Substitutions in an antibody Fv directed at a DUF2442 domain-containing protein

The target is a DUF2442 domain-containing protein. Its site is largely helical, with contributions from neighbouring strands and loops, and the binder is an antibody Fv.

Target sequence: MRKILSCEFNMDTACVELRLDDGTLLSIDCTAVENEVANSMYQRSELDWLIYNDPLAYAELVLNGEPQKYLKEVTNYKHLNN

Starting design: VH: QVQLVQSGAEVKKPGASVKVSCKASGYTDNNYYINWVRQAPGQGLEWMGEIRILYSIAYYDEKFQGRVTMTRDTSISTAYMELSRLRSDDTAVYYCARYDPGPSLKNLYWGQGTTVTVSS VL: DIQMTQSPSFLSASVGDRVTITCRASQSISSYLAWYQQKPEKAPKRLIYKASTLQSGVPSRFSGSGSGTEFTLTISSLQPEDFATYYCQQLESFPRTFGQGTKLEIK

In silico complex, binder last:
């Protein structure tokens, strides 16, 4: 299992950029992801929050998860955050 | 609290362009959206487009494609909307509205509006 | 584009009345709808977001309901300051269209 050595949002390119322990460099185009999986403003807001505040969680969601399923769950979820 | 202050009223002739500014003040970072909404006299609200400030990526209603450009300058916390090839039916009040990313888009702020009059 | 149709376009009511305004979407927008109040020569004020969540500072006589294609804004006991025009807006897809508005006049 490859480990993520670094994961940062690059504001100039609008990408989340990763370096993996096997030397792989990945770049996630945040705009392309949003256009594919997040048409609603609420869904874009959830992804943009992750991009800004937790780019690692964003990268794991996009690369290894089901982002459309996640977005449906969190935007239909009644917010009970305290 | 975030405040949005827009540029002053404009009077333009048909065929000209107008550029309206929207400056954010208070506690702000670059992580927000600016929507532009206009309202012709006696008419309803009309969504024009949205710019994602962090990315400088804009989305427009197709009726304004080719005539509208939305930009920003993060160094002065200011968003811009430029409308070209003005017609008399572009006479309206132009509003900027800021959304912050987060749960349910809880935070929304409006500018005071900018009146643009297009007349011969 | 998703079309938003408000009903009625004009409404006249008395202080204390219960008022209901309806907004219909041309296709499903889930719960991604906001309600706005606008008084003359003022920017709109959001009352309700995500169909049913009351904006902080908005009186509890305002409420929103609905999902999918049909949504309602209810004022349980109309007050004189509620004279305004009301708009819905869908936030499901681009363009983020508004309804045509409902003018509320108080007798």
């Amino acid at each position: 299992m490859r480990k993520i050595l670094s994961c940062e949002f690059n504001m100039d390119t609008a990408c989340v950029e990763l370096r993996l322990d096997d030397g792989t460099l990945l770049s996630i185009d945040c705009t392309a992801v949003e256009n594919e999986v997040a048409n609603s403003m609420y869904q874009r807001s959830e992804l943009d929050w992750l991009i800004y505040n937790d780019p690692l969680a964003y990268a794991e969601l996009v690369l290894n998860g089901e982002p459309q399923k996640y977005l449906k769950e969190v935007t239909n979820y009644k917010h009970l955050n305290n | 609290q975030v405040q949005l202050v827009q540029s002053g009223a404009e009077v333009k002739k048909p065929g000209a362009s107008v550029k309206v500014s929207c400056k954010a003040s208070g506690y702000t970072d670059n992580n927000y959206y600016i929507n532009w909404v206009r309202q012709a006299p006696g008419q309803g609200l009309e969504w024009m487009g949205e710019i994602r400030i962090l990315y400088s990526i804009a989305y427009y209603d197709e009726k304004f494609q080719g005539r509208v450009t939305m930009t920003r300058d993060t160094s002065i916390s200011t968003a811009y909307m430029e409308l070209s090839r003005l017609r008399s039916d572009d006479t309206a009040v132009y509003y900027c509205a800021r959304y912050d990313p987060g749960p349910s888009l809880k935070n929304l702020y409006w500018g005071q509006g900018t009146t643009v009059t297009v007349s011969s | 584009d998703i079309q938003m149709t408000q009903s009625p376009s004009f409404l006249s009511a008395s202080v204390g009345d219960r008022v209901t305004i309806t907004c219909r979407a041309s296709q499903s927008i889930s719960s991604y709808l906001a309600w706005y109040q606008q008084k003359p020569e003022k920017a709109p004020k959001r009352l309700i977001y995500k169909a049913s969540t009351l904006q902080s500072g908005v009186p509890s006589r305002f409420s929103g309901s609905g999902s999918g294609t049909e949504f309602t804004l209810t004022i349980s006991s109309l007050q004189p300051e509620d004279f305004a025009t009301y708009y819905c807006q869908q936030l499901e897809s681009f363009p983020r269209t508004f309804g045509q508005g409902t003018k509320l006049e108080i007798k």

All structures and changes in binding described here come from computation, not measurement. Residues are numbered sequentially along each chain, not by an antibody convention. Each mutant is made from and compared with the working design, the best so far.

Heavy-chain G102S alters a CDR-H3 glycine whose backbone hydrogen-bonds to target Ser45. The predicted outcome, relative to the starting design, is a large loss of binding. The mutant cannot be placed reliably on the target, so its contacts offer no explanation.

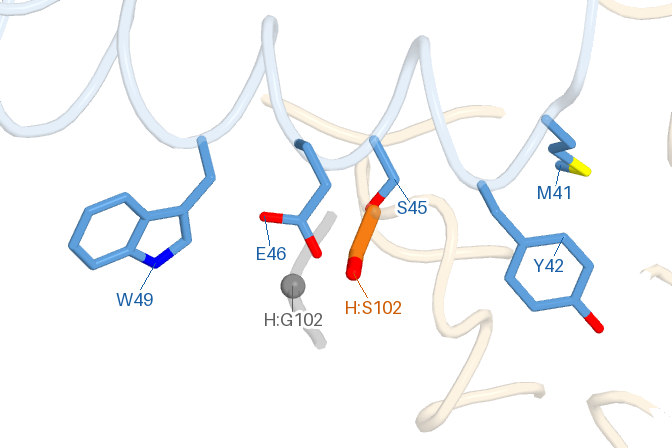
Heavy-chain G102S is overlaid on the starting pose near target Ser45 and Glu46, with the old residue gray, the new one orange and target residues blue. Throughout, dashed lines are the polar contacts of just the one model drawn; a bond that most other predictions lack is treated as absent in the text.

Heavy-chain R52K replaces a CDR-H2 arginine that forms a salt bridge with target Asp48. Modelled binding is stronger, and the mutant becomes the working design. Lysine pairs with target Glu34 as well as Asp48, and heavy-chain Tyr59 gains a hydrogen bond to Glu34. Engaging both carboxylates probably outweighs the nearby positive charge of target Arg44 and the contacts that other residues lose with target Met11 and the Ser45 backbone.

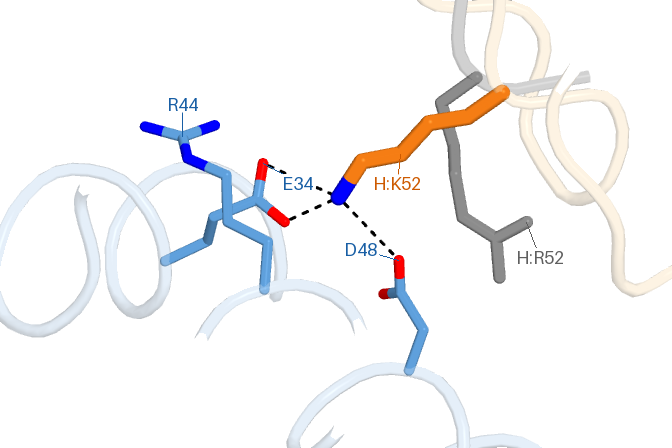
Heavy-chain R52K is shown with target Glu34, Arg44 and Asp48.

Heavy-chain N31F changes a CDR-H1 asparagine lying against target Tyr52. The substitution is predicted to benefit binding and is kept. Phenylalanine contacts target Asp48, Trp49 and Tyr52, suggesting that a broad ring covers this aromatic helix face better than a small amide.

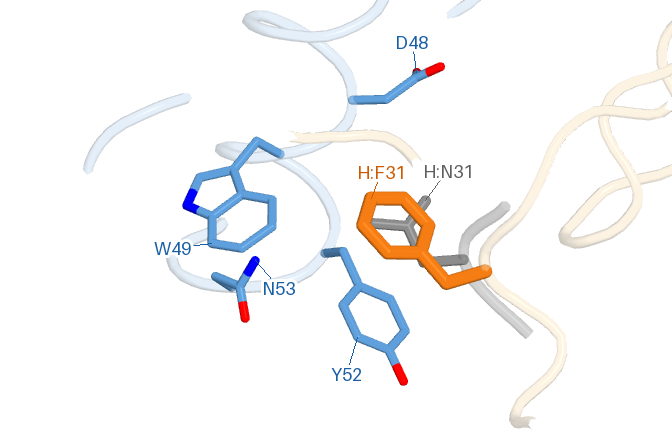
Heavy-chain N31F is shown with target Asp48, Trp49 and Tyr52.

Heavy-chain G102M is combined with light-chain Y32S/E92Q. The glycine bonds to target Ser45, the CDR-L1 tyrosine contacts target Ser40, Tyr42 and Thr75, and the CDR-L3 glutamate shares a backbone hydrogen bond with Ser40. The computed change in binding is a large decrease. No dependable pose emerges; removal of the aromatic ring may contribute, but the effects cannot be separated.

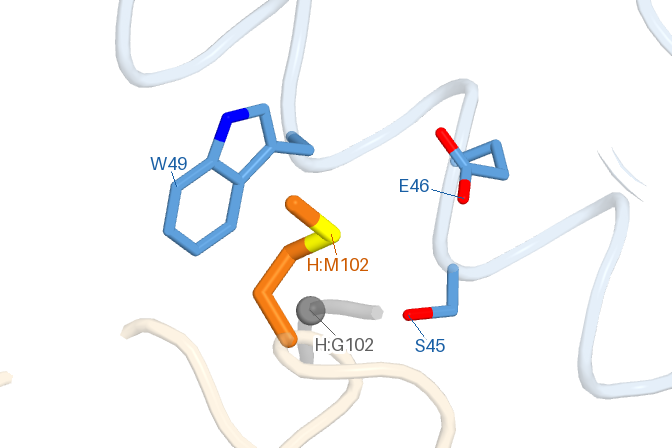
Heavy-chain G102M is overlaid on the working design's pose near target Ser45, Glu46 and Trp49.

Heavy-chain G102S is next paired with light-chain S31L/Y32F. The glycine and tyrosine have the contacts just described, while light-chain Ser31 in CDR-L1 has no steady partner. The predicted outcome is a gain, and all three substitutions are carried forward. The new serine keeps the backbone bond to target Ser45, the leucine makes no lasting contact, and the phenylalanine rests against target Ser40, Tyr42 and Thr75, losing the hydrogen bond to Thr75. Because G102S alone was strongly unfavorable in the starting design, its effect appears to depend on context, and no single substitution can be credited.

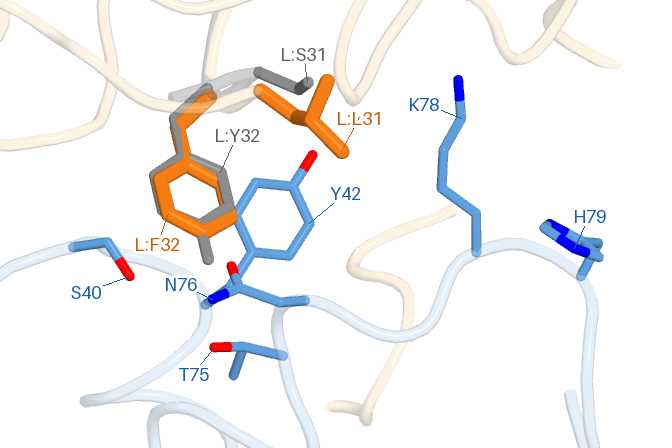
Light-chain S31L/Y32F is shown with target Ser40, Tyr42 and Thr75.

Heavy-chain I57R replaces a CDR-H2 isoleucine that grazes target Thr31. Modelled binding is about equivalent to that of the working design, which retains isoleucine. Arginine lies more fully against Thr31, but this contact seems to add little.

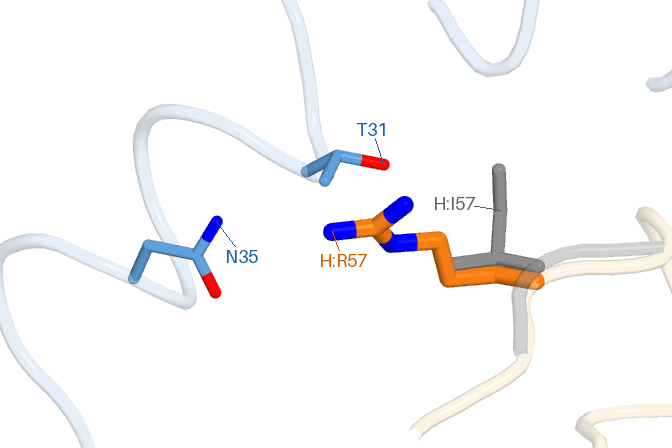
Heavy-chain I57R is shown with target Thr31 and Asn35.

Heavy-chain Y33G accompanies light-chain Y49M/S93Q. Heavy-chain Tyr33 in CDR-H1 sits against target Met41, Ser45 and Asp48 and hydrogen-bonds to Asp48. The light-chain framework tyrosine and CDR-L3 serine only brush target Tyr42 and Asn39, respectively. The combination is predicted to be highly detrimental to binding. Its placement is uncertain, and loss of the well-connected heavy-chain ring is a plausible but unisolated cause.

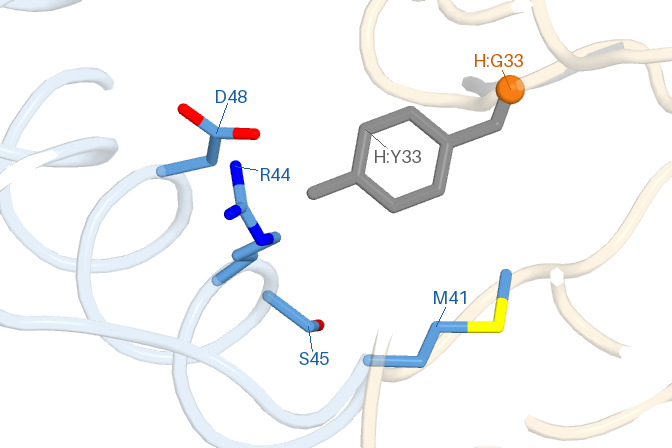
Heavy-chain Y33G is overlaid on the working design's pose near target Met41, Ser45 and Asp48.

Heavy-chain Y59L/S104E/L105V changes the CDR-H2 tyrosine bonded to target Glu34, a CDR-H3 serine skimming target Tyr42, and a leucine contacting target Met41, Tyr42 and Ser45. Computed binding decreases sharply. The Glu34 bond disappears and the shorter valine no longer reaches Ser45. These losses may together outweigh the new glutamate's hydrogen bond to target His79.

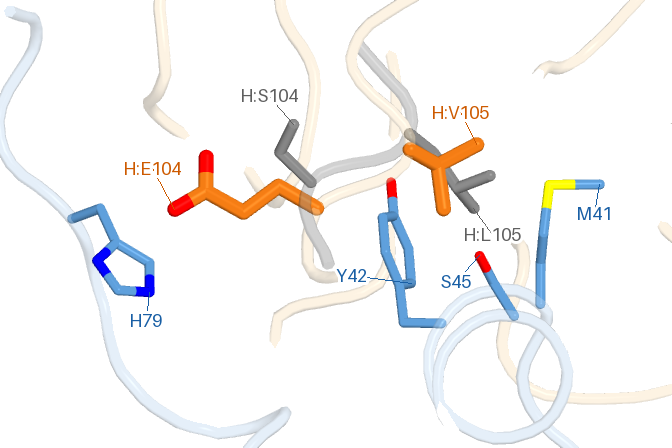
Heavy-chain S104E/L105V is shown with target Met41, Tyr42, Ser45 and His79.

Heavy-chain P101S replaces a CDR-H3 proline in marginal contact with target Ser45. Against the working design, the predicted result is a loss. Serine only grazes target Ser45 and Trp49, while heavy-chain Pro103 gains contact with target Glu46. The contacts do not explain the loss, though proline may help hold the loop in shape.

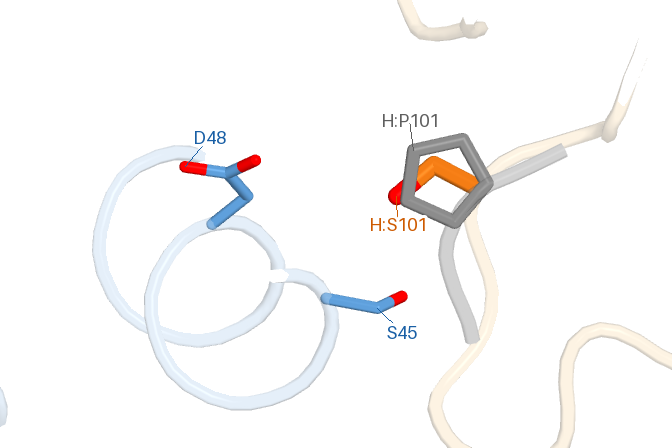
Heavy-chain P101S is shown with target Ser45 and Asp48.

Light-chain E92S shortens the residue whose backbone bonds to that of target Ser40. Modelled binding is weaker. The bond persists, so the cause may lie outside direct contact, perhaps in the lost charge or altered loop preferences.

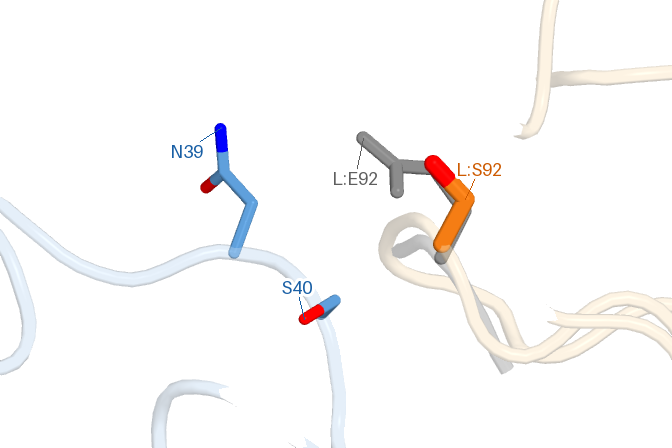
Light-chain E92S is shown with target Asn39 and Ser40.

Heavy-chain Y33K replaces the tyrosine spanning target Met41, Ser45 and Asp48. It is predicted to harm binding severely, and no reliable complex is obtained. A flexible, positive side chain apparently cannot stand in for the ring and hydroxyl, even beside an aspartate.

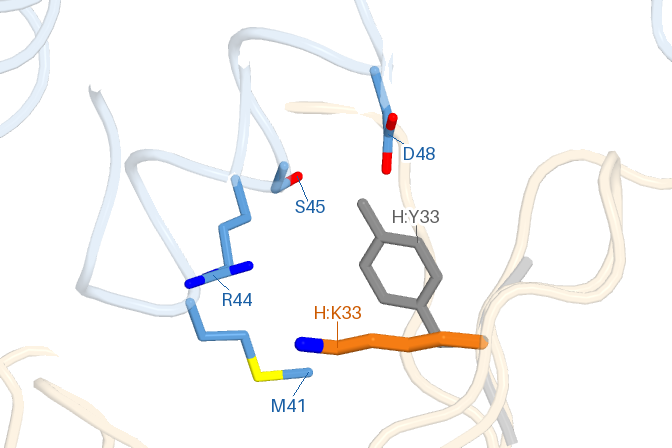
Heavy-chain Y33K is overlaid on the working design's pose near target Met41, Arg44 and Asp48.

Light-chain K50H changes a CDR-L2 lysine that lies against target Tyr42 and hydrogen-bonds to the backbone of target Thr75. Computed binding shows essentially no change, and lysine stays. Histidine keeps those interactions, adds a backbone bond to Tyr42 and reaches target Leu80, with no evident net benefit.

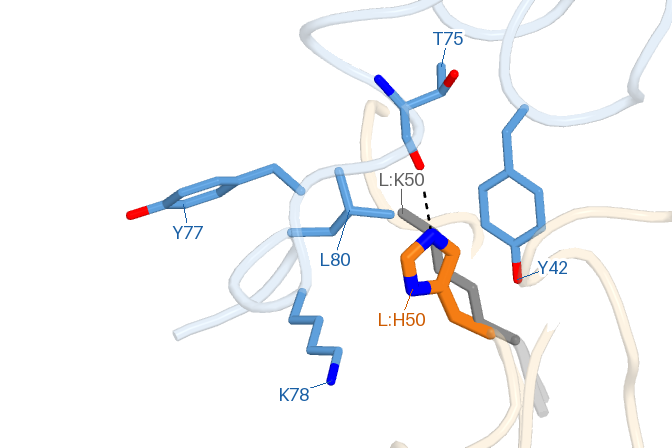
Light-chain K50H is shown with target Tyr42, Thr75 and Leu80.

Heavy-chain K52Y/Y59Q is combined with light-chain K50Y. The original heavy-chain pair engages target Glu34, with the lysine also bridging to Asp48, while the light-chain lysine contacts target Tyr42 and Thr75. The predicted outcome is a large loss. The light-chain tyrosine adds contacts with target Asn76, Tyr77 and Leu80, but the heavy chain loses its salt bridges, the hydrogen bond to Glu34 and some neighbouring packing. Leaving the acidic patch without a countercharge probably costs more than the added contacts return.

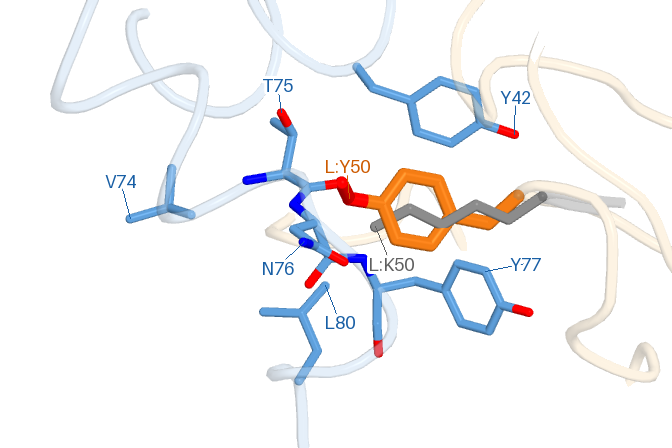
Light-chain K50Y is shown with target Tyr42, Thr75, Asn76, Tyr77 and Leu80.

Light-chain R96D reverses the charge of a CDR-L3 arginine that bonds to the target Asn39 backbone, contacts Met41 and lies near Arg44. Modelled binding is roughly equivalent, and the substitution is not adopted. Aspartate scarcely reaches target Met41 and Arg44, so relief of charge repulsion may offset the lost contacts.

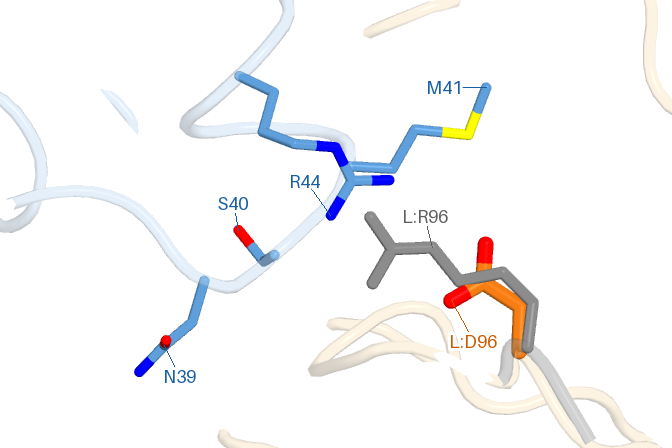
Light-chain R96D is shown with target Asn39, Met41 and Arg44.

Heavy-chain D29E lengthens a CDR-H1 aspartate that now only brushes target Tyr52. It is predicted to be neutral for binding and is not kept. Glutamate hydrogen-bonds to Tyr52, but competition from water may leave such a bond worth little.

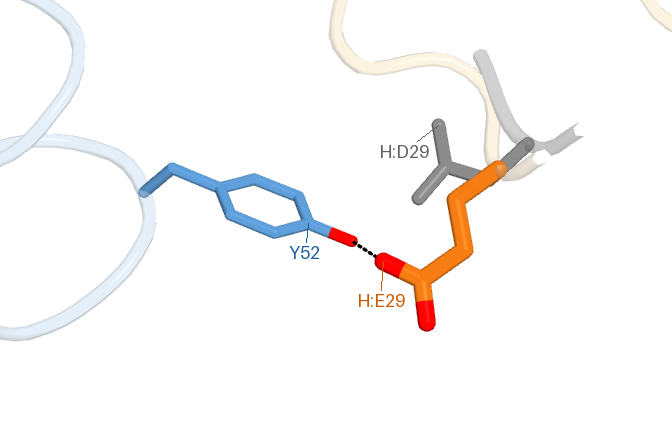
Heavy-chain D29E is shown with target Tyr52.

Light-chain E92T returns to the glutamate that pairs, backbone to backbone, with target Ser40. The computed change in binding is a large decrease. That bond is lost, as is the one from light-chain Arg96 to target Asn39, although heavy-chain Ser102 gains a bond to target Glu46. Since serine preserved the backbone pairing, threonine's branching close to the main chain may distort the loop.

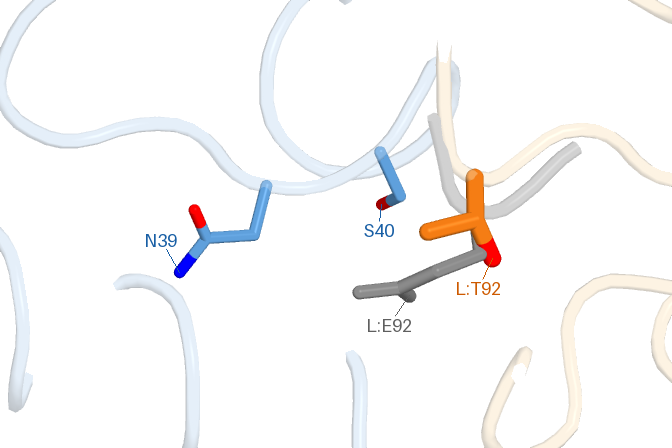
Light-chain E92T is shown with target Asn39 and Ser40.

Heavy-chain F31L replaces the ring covering target Asp48, Trp49 and Tyr52. Relative to the working design, the predicted outcome is a loss. Leucine reaches Asp48 and Tyr52 but not Trp49, which supports the inference that contact with the tryptophan matters.

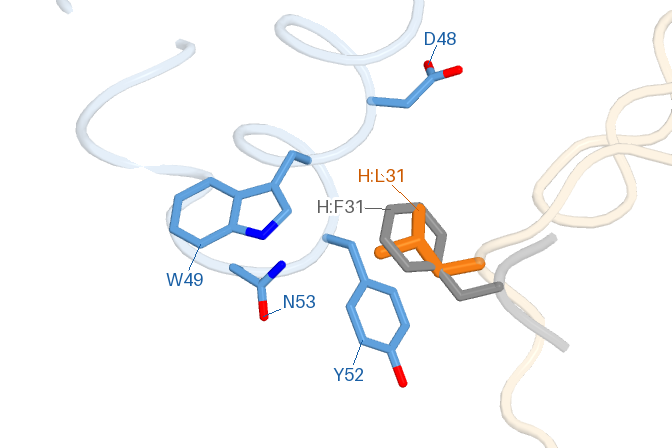
Heavy-chain F31L is shown with target Asp48, Trp49 and Tyr52.

Heavy-chain F31V/L54F with light-chain F32D changes that same ring, a CDR-H2 leucine against target Phe9 and Tyr52, and the light-chain ring against target Ser40, Tyr42 and Thr75. Modelled binding is weaker. The new phenylalanine keeps the leucine's partners, but valine retains only Tyr52 and aspartate only Tyr42. Reduced packing at either or both positions is the likely cause.

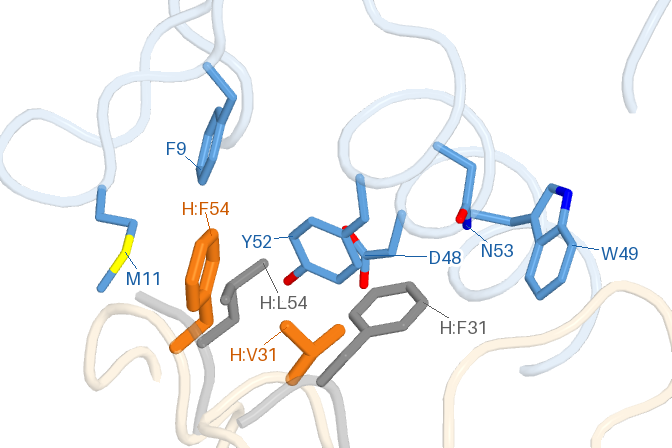
Heavy-chain F31V/L54F is shown with target Phe9, Trp49 and Tyr52.

The best design overall carries heavy-chain N31F/R52K/G102S and light-chain S31L/Y32F. It is predicted to bind far better than the starting design, and its interface is modelled with confidence.

Final design: VH: QVQLVQSGAEVKKPGASVKVSCKASGYTDNFYYINWVRQAPGQGLEWMGEIKILYSIAYYDEKFQGRVTMTRDTSISTAYMELSRLRSDDTAVYYCARYDPSPSLKNLYWGQGTTVTVSS VL: DIQMTQSPSFLSASVGDRVTITCRASQSISLFLAWYQQKPEKAPKRLIYKASTLQSGVPSRFSGSGSGTEFTLTISSLQPEDFATYYCQQLESFPRTFGQGTKLEIK

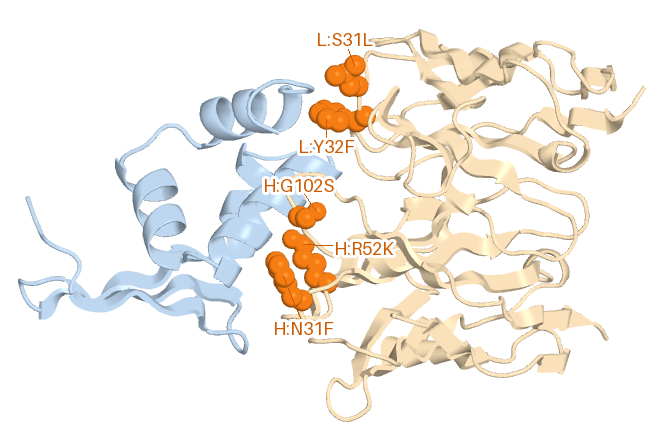
The final complex is shown with the target pale blue, the binder pale orange and the side chains that differ from the start as orange spheres.

On the heavy chain, the predictions favor phenylalanine at position 31 against target Trp49 and Tyr52, tyrosine at 33 spanning target Met41 to Asp48, and lysine at 52 between target Glu34 and Asp48. They also favor keeping heavy-chain Pro101 and, on evidence from combined substitutions only, Tyr59 and Leu105. Heavy-chain Leu54 and Tyr55 cover the patch around target Phe9, though neither is tested alone. On the light chain, they favor glutamate at 92 with its backbone bond to target Ser40 intact, and probably an aromatic ring at 32 against target Tyr42.

The predictions disfavor replacing the rings at heavy-chain 31 and 33 with non-aromatic residues, leaving the target's acidic patch unpaired, and placing serine or especially threonine at light-chain 92. Changes at heavy-chain 102 call for caution, since serine there fares differently in different backgrounds. Extra contacts from heavy-chain 29 and 57 or light-chain 50 bring no predicted gain by themselves.